Antibody Fv variants against Avd

The target was the bacterial diversity-generating retroelement protein Avd.

Target sequence: MAEDLKLVQKSYDLCQWMFAHTNKFPKSHRFSIAVRIEVLFLDFLEAVSLAEYRRNKLPLLQKADEQLFRLRLLVRLSHAMKFINTNSYEFAAQGLNELGRILGGLIKKQPAA

Starting Fv, with heavy chain (HC) and light chain (LC) each numbered sequentially: VH: QVQLQESGPGLVKPSETLSLTCTVSGFSISSGGWHWVRQAPGKGLEWLGVIFVSEGTNYNTPFTSRLTISVDTSKNQFSLKLSSVTAADTAVYYCARTEPSGLSHWGQGTLVTVSS VL: EIVLTQSPDFQSVTPKEKVTITCRASQSVSKLLHWYQQKPDQSPKLLIKHISELASGIPSRFSGSGSGTDFTLTINSLEAEDAATYYCQQTDSDTQTFGQGTKLEIK

A model of the two together, with the target as the first chain:
């Protein structure tokens, strides 16, 4: 319960930060990498938020874990392409890793049904 | 524990090049950001620039023509060269480290005086 | 370049009182806003990172808040050892900048 609430709160905060940065991506990549990151983060936020209301949380948590993996890849690519600077990349990477640790713990606590 | 130590001459003549070295211990210089910051006597902090070993450098705009920050990974050191100095460059010079939040580790600072 | 303007430049304060220092940015800053404490003849020390996260070993009387362009450092119950100069810094831009500083003295 406390971990569920912490996951959603931290996800929401990082999502807002991420959107502020994808909004600054070059126009030529707006409809490719920026939109993909934004959609993935919204899907992640929805999955972790909806999991609070489900008795069987595991499918939503596993979906969130997949979205998080994809977010890590695209954030790394964005840094490699110079769309975000090294300070911002390190902040994002640390934030995504923290979300992953909390999410992994929640998944581990789910019954095998 | 991470420690940073500035070294170099305390007195530099006008028009010459100010050269300082920061020696890093307790951590590999290969990761993180390595900064130079200065503080003129009685004044505030002024960011000079940063080097990320695999990413290159960023310099504060007024210093882009005079400033070089470089790294020697074999000695675990990074360096500052500021050319064509004037009395306005008299300051305490700090080296500092970023990982991934703010300047988490600072050297003790070294006063460099530019005087004839 | 993002200019950071602190208020006040100087404040003389009584122990145990609440102190508020502000930092205003010329452009929006997203999370990468930090606060430092510098005592006389010492190197700066990181107090708060990412607007509101206390650095390791920093007393809980220090707190940070803000968003967008307006940020605040608060010392809830000032202690004598808090007499120092305080700086905000943004690292959101490739050109990093400090505020001009706020000096706190004890009455």
């Amino acid at each position: 319960m406390a971990e569920d609430l912490k996951l959603v709160q931290k996800s929401y905060d990082l999502c807002q930060w991420m959107f502020a940065h994808t909004n600054k991506f070059p126009k030529s990549h707006r409809f490719s990498i920026a939109v993909r990151i934004e959609v993935l983060f919204l899907d992640f936020l929805e999955a972790v938020s909806l999991a609070e209301y489900r008795r069987n949380k595991l499918p939503l948590l596993q979906k969130a874990d997949e979205q998080l993996f994809r977010l890590r890849l695209l954030v790394r690519l964005s840094h490699a392409m110079k769309f975000i600077n090294t300070n911002s990349y390190e902040f994002a990477a640390q934030g995504l890793n923290e979300l992953g640790r909390i999410l992994g713990g929640l998944i581990k606590k789910q019954p095998a049904a | 524990q991470v420690q940073l130590q500035e070294s170099g001459p305390g007195l530099v003549k006008p028009s010459e090049t100010l050269s300082l070295t920061c020696t890093v211990s307790g951590f590999s210089i290969s990761s993180g950001g390595w900064h130079w910051v200065r503080q003129a006597p009685g004044k505030g902090l002024e960011w000079l620039g940063v080097i990320f070993v695999s990413e290159g450098t960023n310099y504060n705009t007024p210093f882009t023509s005079r400033l070089t920050i470089s790294v020697d990974t074999s000695k675990n050191q990074f360096s500052l060269k500021l050319s064509s100095v004037t009395a306005a460059d008299t300051a305490v010079y700090y080296c500092a480290r970023t990982e991934p939040s703010g300047l988490s580790h600072w050297g003790q600072g070294t006063l460099v005086t530019v005087s004839s | 370049e993002i200019v950071l303007t602190q208020s006040p430049d100087f404040q003389s304060v009584t122990p145990k009182e609440k102190v508020t220092i502000t930092c205003r940015a010329s452009q929006s800053v997203s999370k990468l806003l930090h606060w430092y404490q510098q005592k006389p003849d010492q190197s700066p020390k990181l107090l708060i990172k990412h607007i509101s996260e206390l650095a390791s070993g920093i007393p809980s009387r220090f707190s940070g808040s803000g968003s967008g362009t307006d940020f605040t450092l608060t010392i809830n119950s000032l202690e004598a050892e808090d007499a120092a100069t305080y700086y905000c810094q943004q690292t959101d831009s490739d050109t990093q900048t400090f505020g001009q500083g706020t000096k706190l003295e004890i009455k």

All structures and binding effects described here were computed predictions, not measurements.

The first mutant carried HC G33S, in CDR-H1, and its predicted binding was on par with that of the starting design. Serine added a small hydroxyl side chain where glycine had none, but neither Fv could be placed reliably on the target, so there were no contacts to compare. The starting design remained the running best.

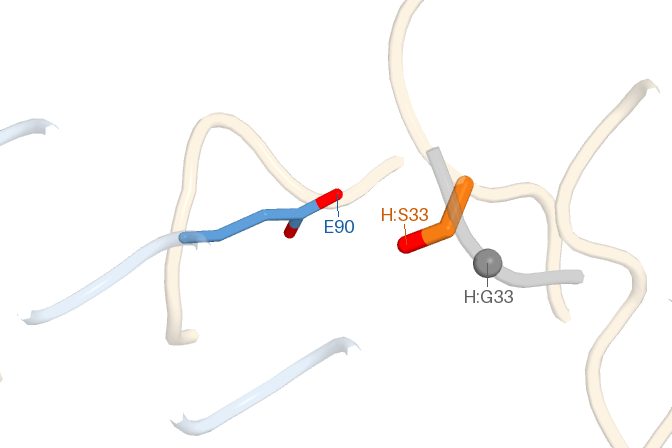
HC G33S with target E90, showing the old side chain in gray, the new one in orange and the target in blue. The close-ups each come from a single predicted structure, whose polar contacts are dashed; the text goes by what most predictions agree on, which may be fewer bonds.

The predicted effect of LC K31I, in CDR-L1, was a reduction in binding against the running best. A flexible, positively charged side chain gave way to a branched hydrophobic one. The binding geometry was uncertain before and after, so the loss could not be traced to a contact, and lysine was kept.

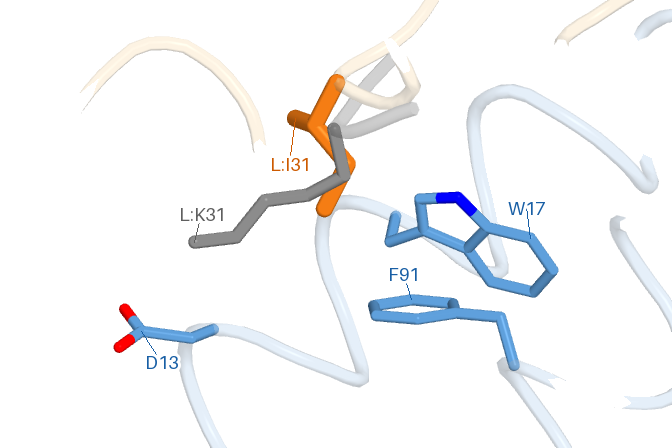
LC K31I with target D13, W17 and F91.

LC D94S, within CDR-L3, disfavored predicted binding. The replacement removed a negative charge and left a smaller polar group. The Fv still had no settled position on the target to explain the decline, and the running best was unchanged.

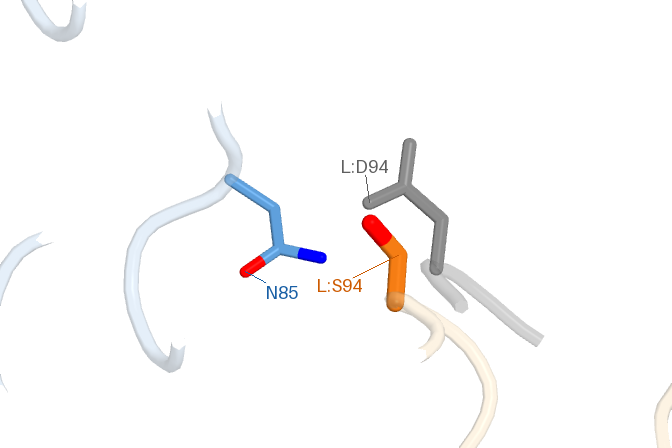
LC D94S with target N85.

For the LC D92Y mutant, also in CDR-L3, modelled binding was weaker than that of the running best. Either the lost carboxylate or the added aromatic bulk could have been responsible, but without a dependable complex the two could not be told apart. Aspartate stayed.

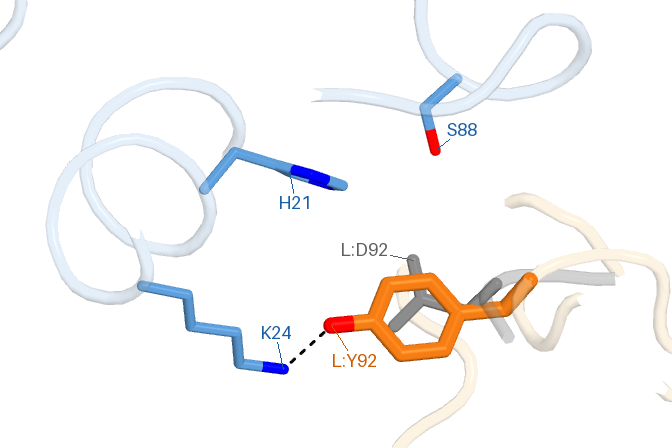
LC D92Y with target H21, K24 and S88.

The effect of HC F52R, in CDR-H2, was a large improvement in predicted binding. With phenylalanine the Fv had lacked a well-defined placement, whereas with arginine it adopted one. HC R52 rested against target T86, hydrogen-bonded to target N87 and formed a salt bridge with target E90. This polar stretch of helix probably suited arginine because its long stem could pack while its charged tip donated hydrogen bonds, which a phenyl ring cannot do. The mutant became the running best.

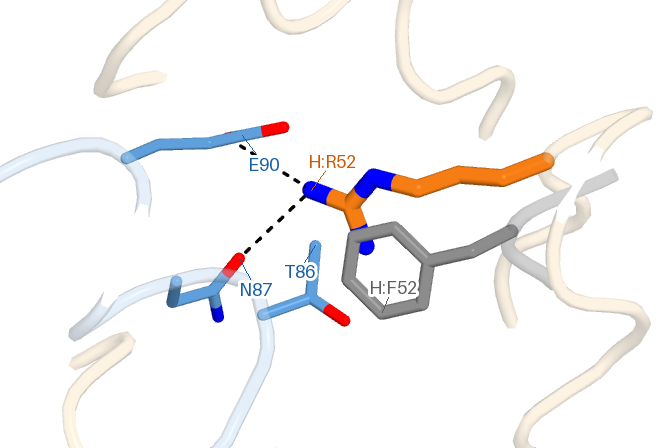
HC F52R with target T86, N87 and E90.

LC L32Q, within CDR-L1, strongly disfavored computed binding. Leucine had lain against target N87 and F91, and with glutamine the complex was no longer predicted with confidence. A polar amide was probably a poor substitute for a hydrophobic side chain beside that aromatic ring. Leucine was retained.

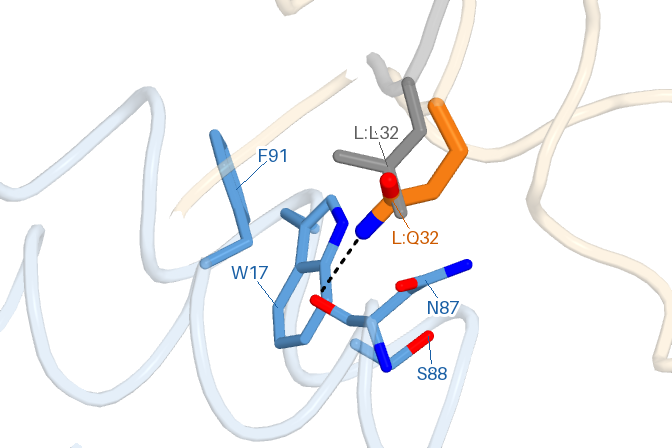
LC L32Q with target W17, N87, S88 and F91.

The LC Q96E mutant, altered in CDR-L3, was predicted to bind more strongly than the running best. Glutamine had only grazed target N87, while glutamate formed a hydrogen bond with it. The two side chains are nearly the same size, so the gain plausibly came from the carboxylate being a better acceptor for the asparagine amide. LC Q96E was carried forward alongside HC F52R.

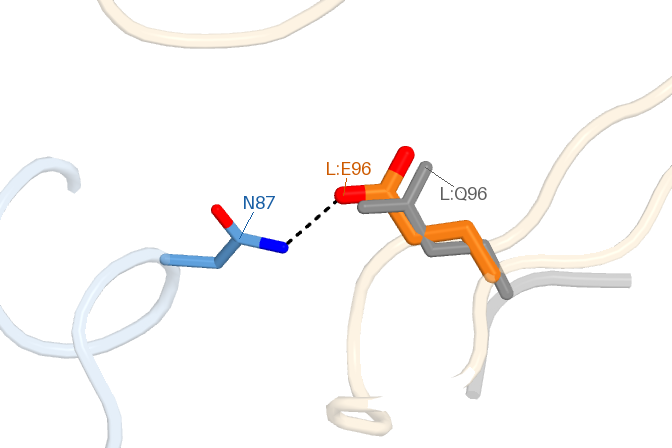
LC Q96E with target N87.

The effect of HC G33S, now judged against the running best with those two replacements, was predicted to be neutral. Neither glycine nor serine kept up a contact with the target, which fitted a position where a small added side chain had little to gain or disturb. Glycine stayed.

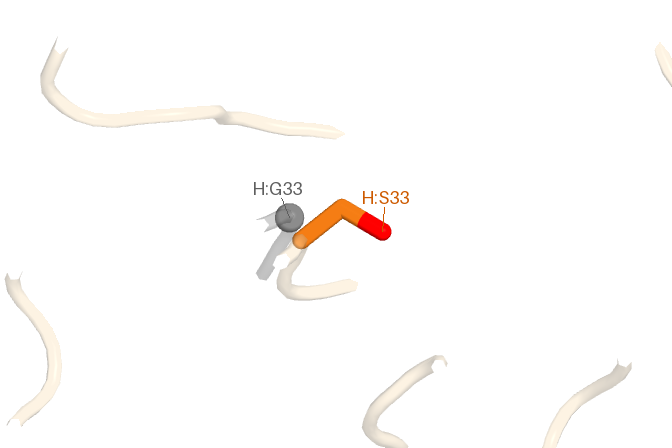
HC G33S, with no target residue near enough to be drawn.

HC R52Q, in CDR-H2, disfavored modelled binding. Glutamine merely brushed target T86 and N87, giving up arginine's hydrogen bond to the latter and its salt bridge with target E90. Polarity alone seemed insufficient in a side chain that was shorter and uncharged, and the mutant was set aside.

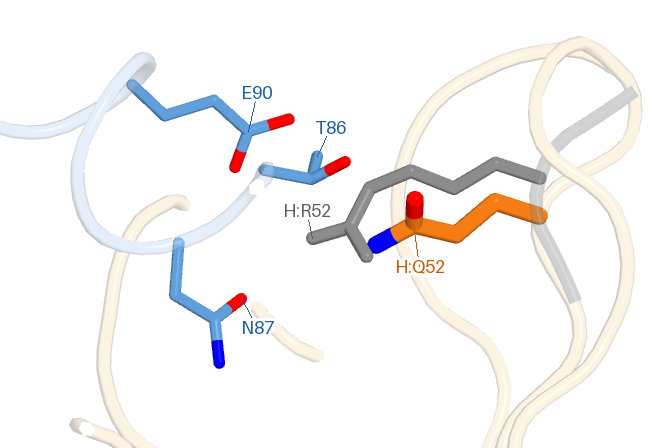
HC R52Q with target T86, N87 and E90.

With LC T91S, in CDR-L3, expected binding was level with that of the running best. Both residues hydrogen-bonded to target N87 through the backbone, which probably explained why threonine's methyl group was dispensable. Elsewhere HC P100 picked up a contact with target E90, without evident benefit. The replacement was not adopted.

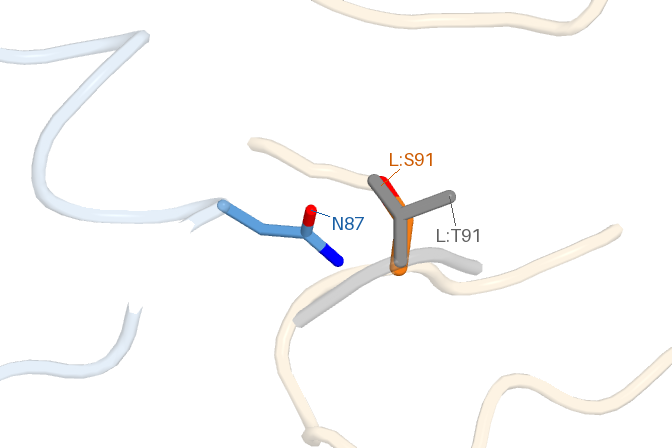
LC T91S with target N87.

The computed effect of HC R52D was a large reduction in binding. In place of arginine's salt bridge, aspartate put a negative charge near target E90, probably turning attraction into repulsion. Nearby HC E55 also lost its hydrogen bond to target T86. New packing between HC P100 and target E90 did not make up the difference, and arginine was kept.

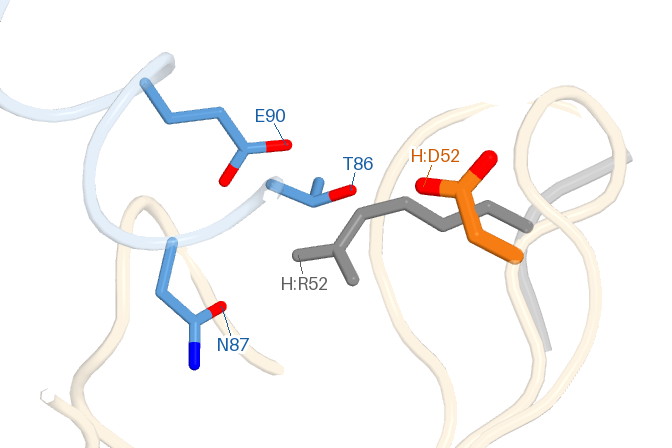
HC R52D with target T86, N87 and E90.

HC R52H disfavored predicted binding relative to the running best. Histidine still leaned on target T86 but made neither the hydrogen bond to target N87 nor the salt bridge with target E90. HC E55 also lost both its hydrogen bond and its packing with target T86. The shorter, mostly neutral imidazole apparently supplied only the packing part of arginine's role, and it was not carried forward.

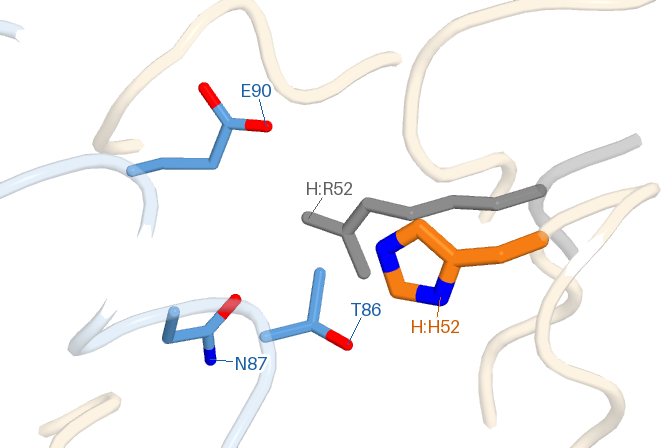
HC R52H with target T86, N87 and E90.

The LC K31P mutant, in CDR-L1, had far weaker modelled binding than the running best. Proline sat against target W17 and F91 as lysine had, so the contacts did not explain the drop. Both proline and the earlier isoleucine removed a positive charge and a flexible side chain, either of which may have mattered, and proline may also have strained the loop backbone. Lysine remained.

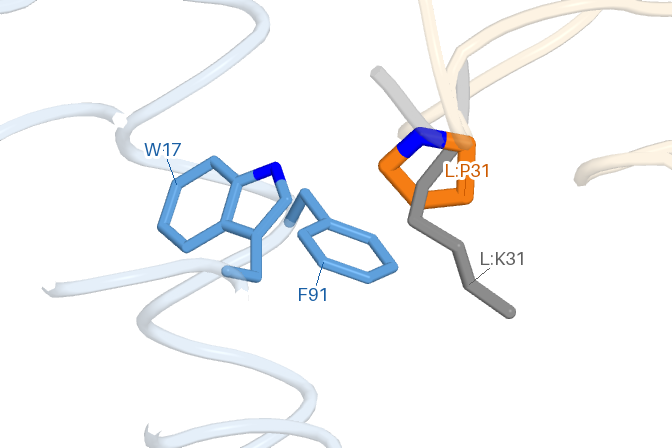
LC K31P with target W17 and F91.

The effect of HC P100H, in CDR-H3, on predicted binding was neutral. Histidine took over proline's packing against target Q94 and added no hydrogen bond. That contact seemed to tolerate two quite different rings, and the running best kept proline.

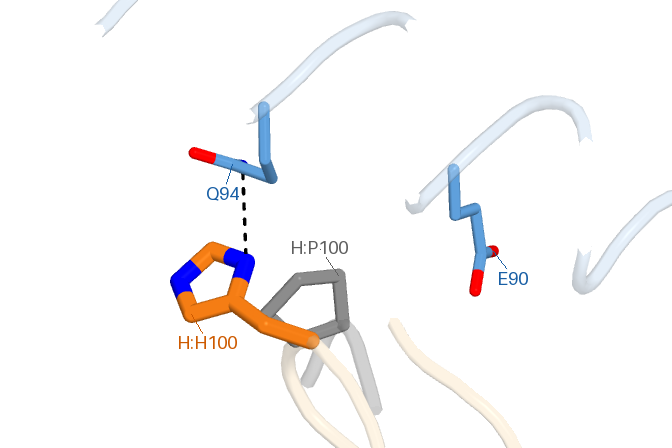
HC P100H with target E90 and Q94.

HC R52A sharply disfavored computed binding. Alanine held no lasting contact with the target, so arginine's interactions with target T86, N87 and E90 were all gone. Since a methyl group brings neither bulk nor a repelling charge, the loss suggested that those interactions were valuable in themselves. The running best stood.

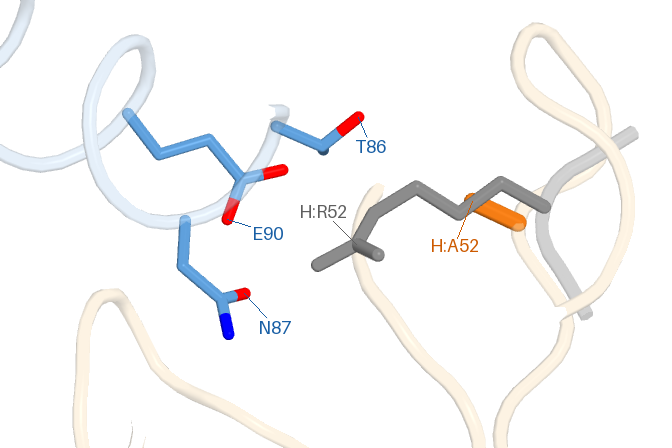
HC R52A with target T86, N87 and E90.

For the HC E55D mutant, in CDR-H2, predicted binding roughly matched that of the running best. Aspartate preserved both the hydrogen bond and the packing that glutamate had made with target T86. That threonine was apparently within reach of either acidic residue, and glutamate was left in place.

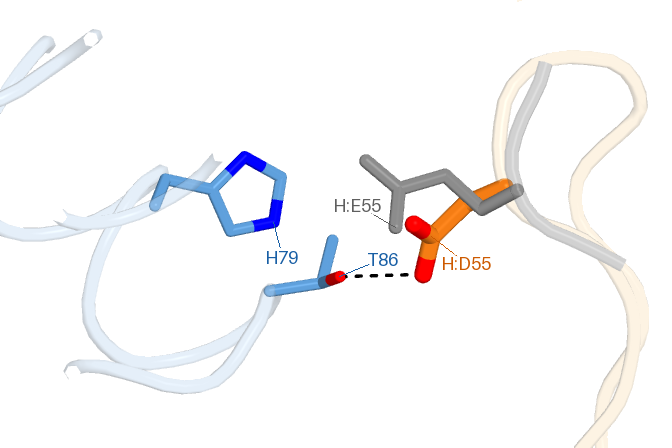
HC E55D with target H79 and T86.

The modelled effect of LC T91N, in CDR-L3, was neutral against the running best. Asparagine kept the backbone hydrogen bond to target N87 and also pressed against that residue, with no clear gain. As with serine, the result suggested that the main chain did the useful work here. Threonine was retained.

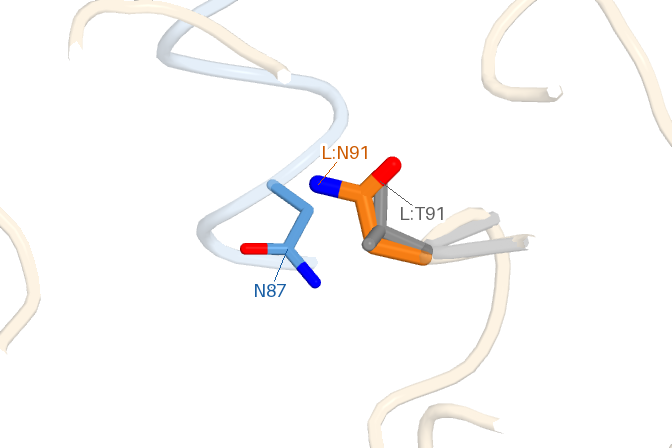
LC T91N with target N87.

The best design overall carried HC F52R and LC Q96E. It was predicted to bind far better than the starting Fv, with moderate confidence in the modelled interface.

Final sequence: VH: QVQLQESGPGLVKPSETLSLTCTVSGFSISSGGWHWVRQAPGKGLEWLGVIRVSEGTNYNTPFTSRLTISVDTSKNQFSLKLSSVTAADTAVYYCARTEPSGLSHWGQGTLVTVSS VL: EIVLTQSPDFQSVTPKEKVTITCRASQSVSKLLHWYQQKPDQSPKLLIKHISELASGIPSRFSGSGSGTDFTLTINSLEAEDAATYYCQQTDSDTETFGQGTKLEIK

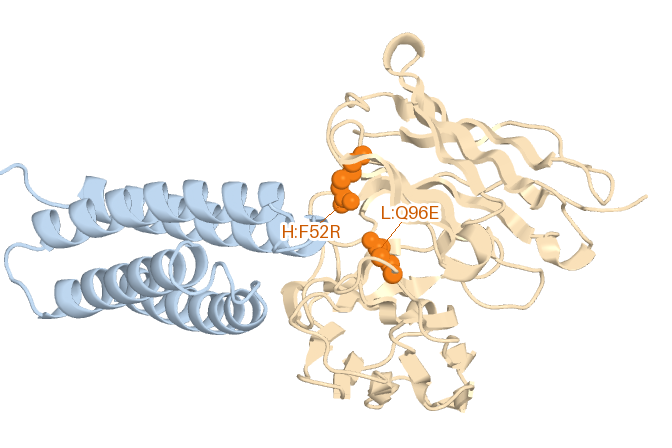
The whole final complex, with the target in pale blue, the Fv in pale orange and the side chains of HC R52 and LC E96 as orange spheres.

The predictions favored a binder that met the polar helical patch of target T86, N87 and E90 with matching charges and hydrogen bonds. HC position 52 called for a long, positively charged donor, and arginine outranked phenylalanine, glutamine, histidine, alanine and aspartate. Glutamate was preferred to glutamine at LC position 96 as a partner for target N87, while either acidic residue at HC position 55 served target T86.

Beside that patch, the models favored light-chain packing on the target's aromatic residues, with LC K31 on target W17 and F91 and hydrophobic LC L32 on target N87 and F91. LC S30 hydrogen-bonded to target W17 and LC H50 lay against target F91, though neither was varied. The backbones of LC T91 and LC D92 bonded to target N87 and N85, respectively. There was latitude for serine or asparagine at LC position 91, histidine at HC position 100 and serine at HC position 33.

The predictions weighed most heavily against an acidic, very small or purely hydrophobic side chain at HC position 52, a polar amide at LC position 32 and proline at LC position 31. They also favored keeping LC K31, LC D92 and LC D94 over isoleucine, tyrosine and serine, respectively, although those comparisons were made before the Fv had a reliable position on the target.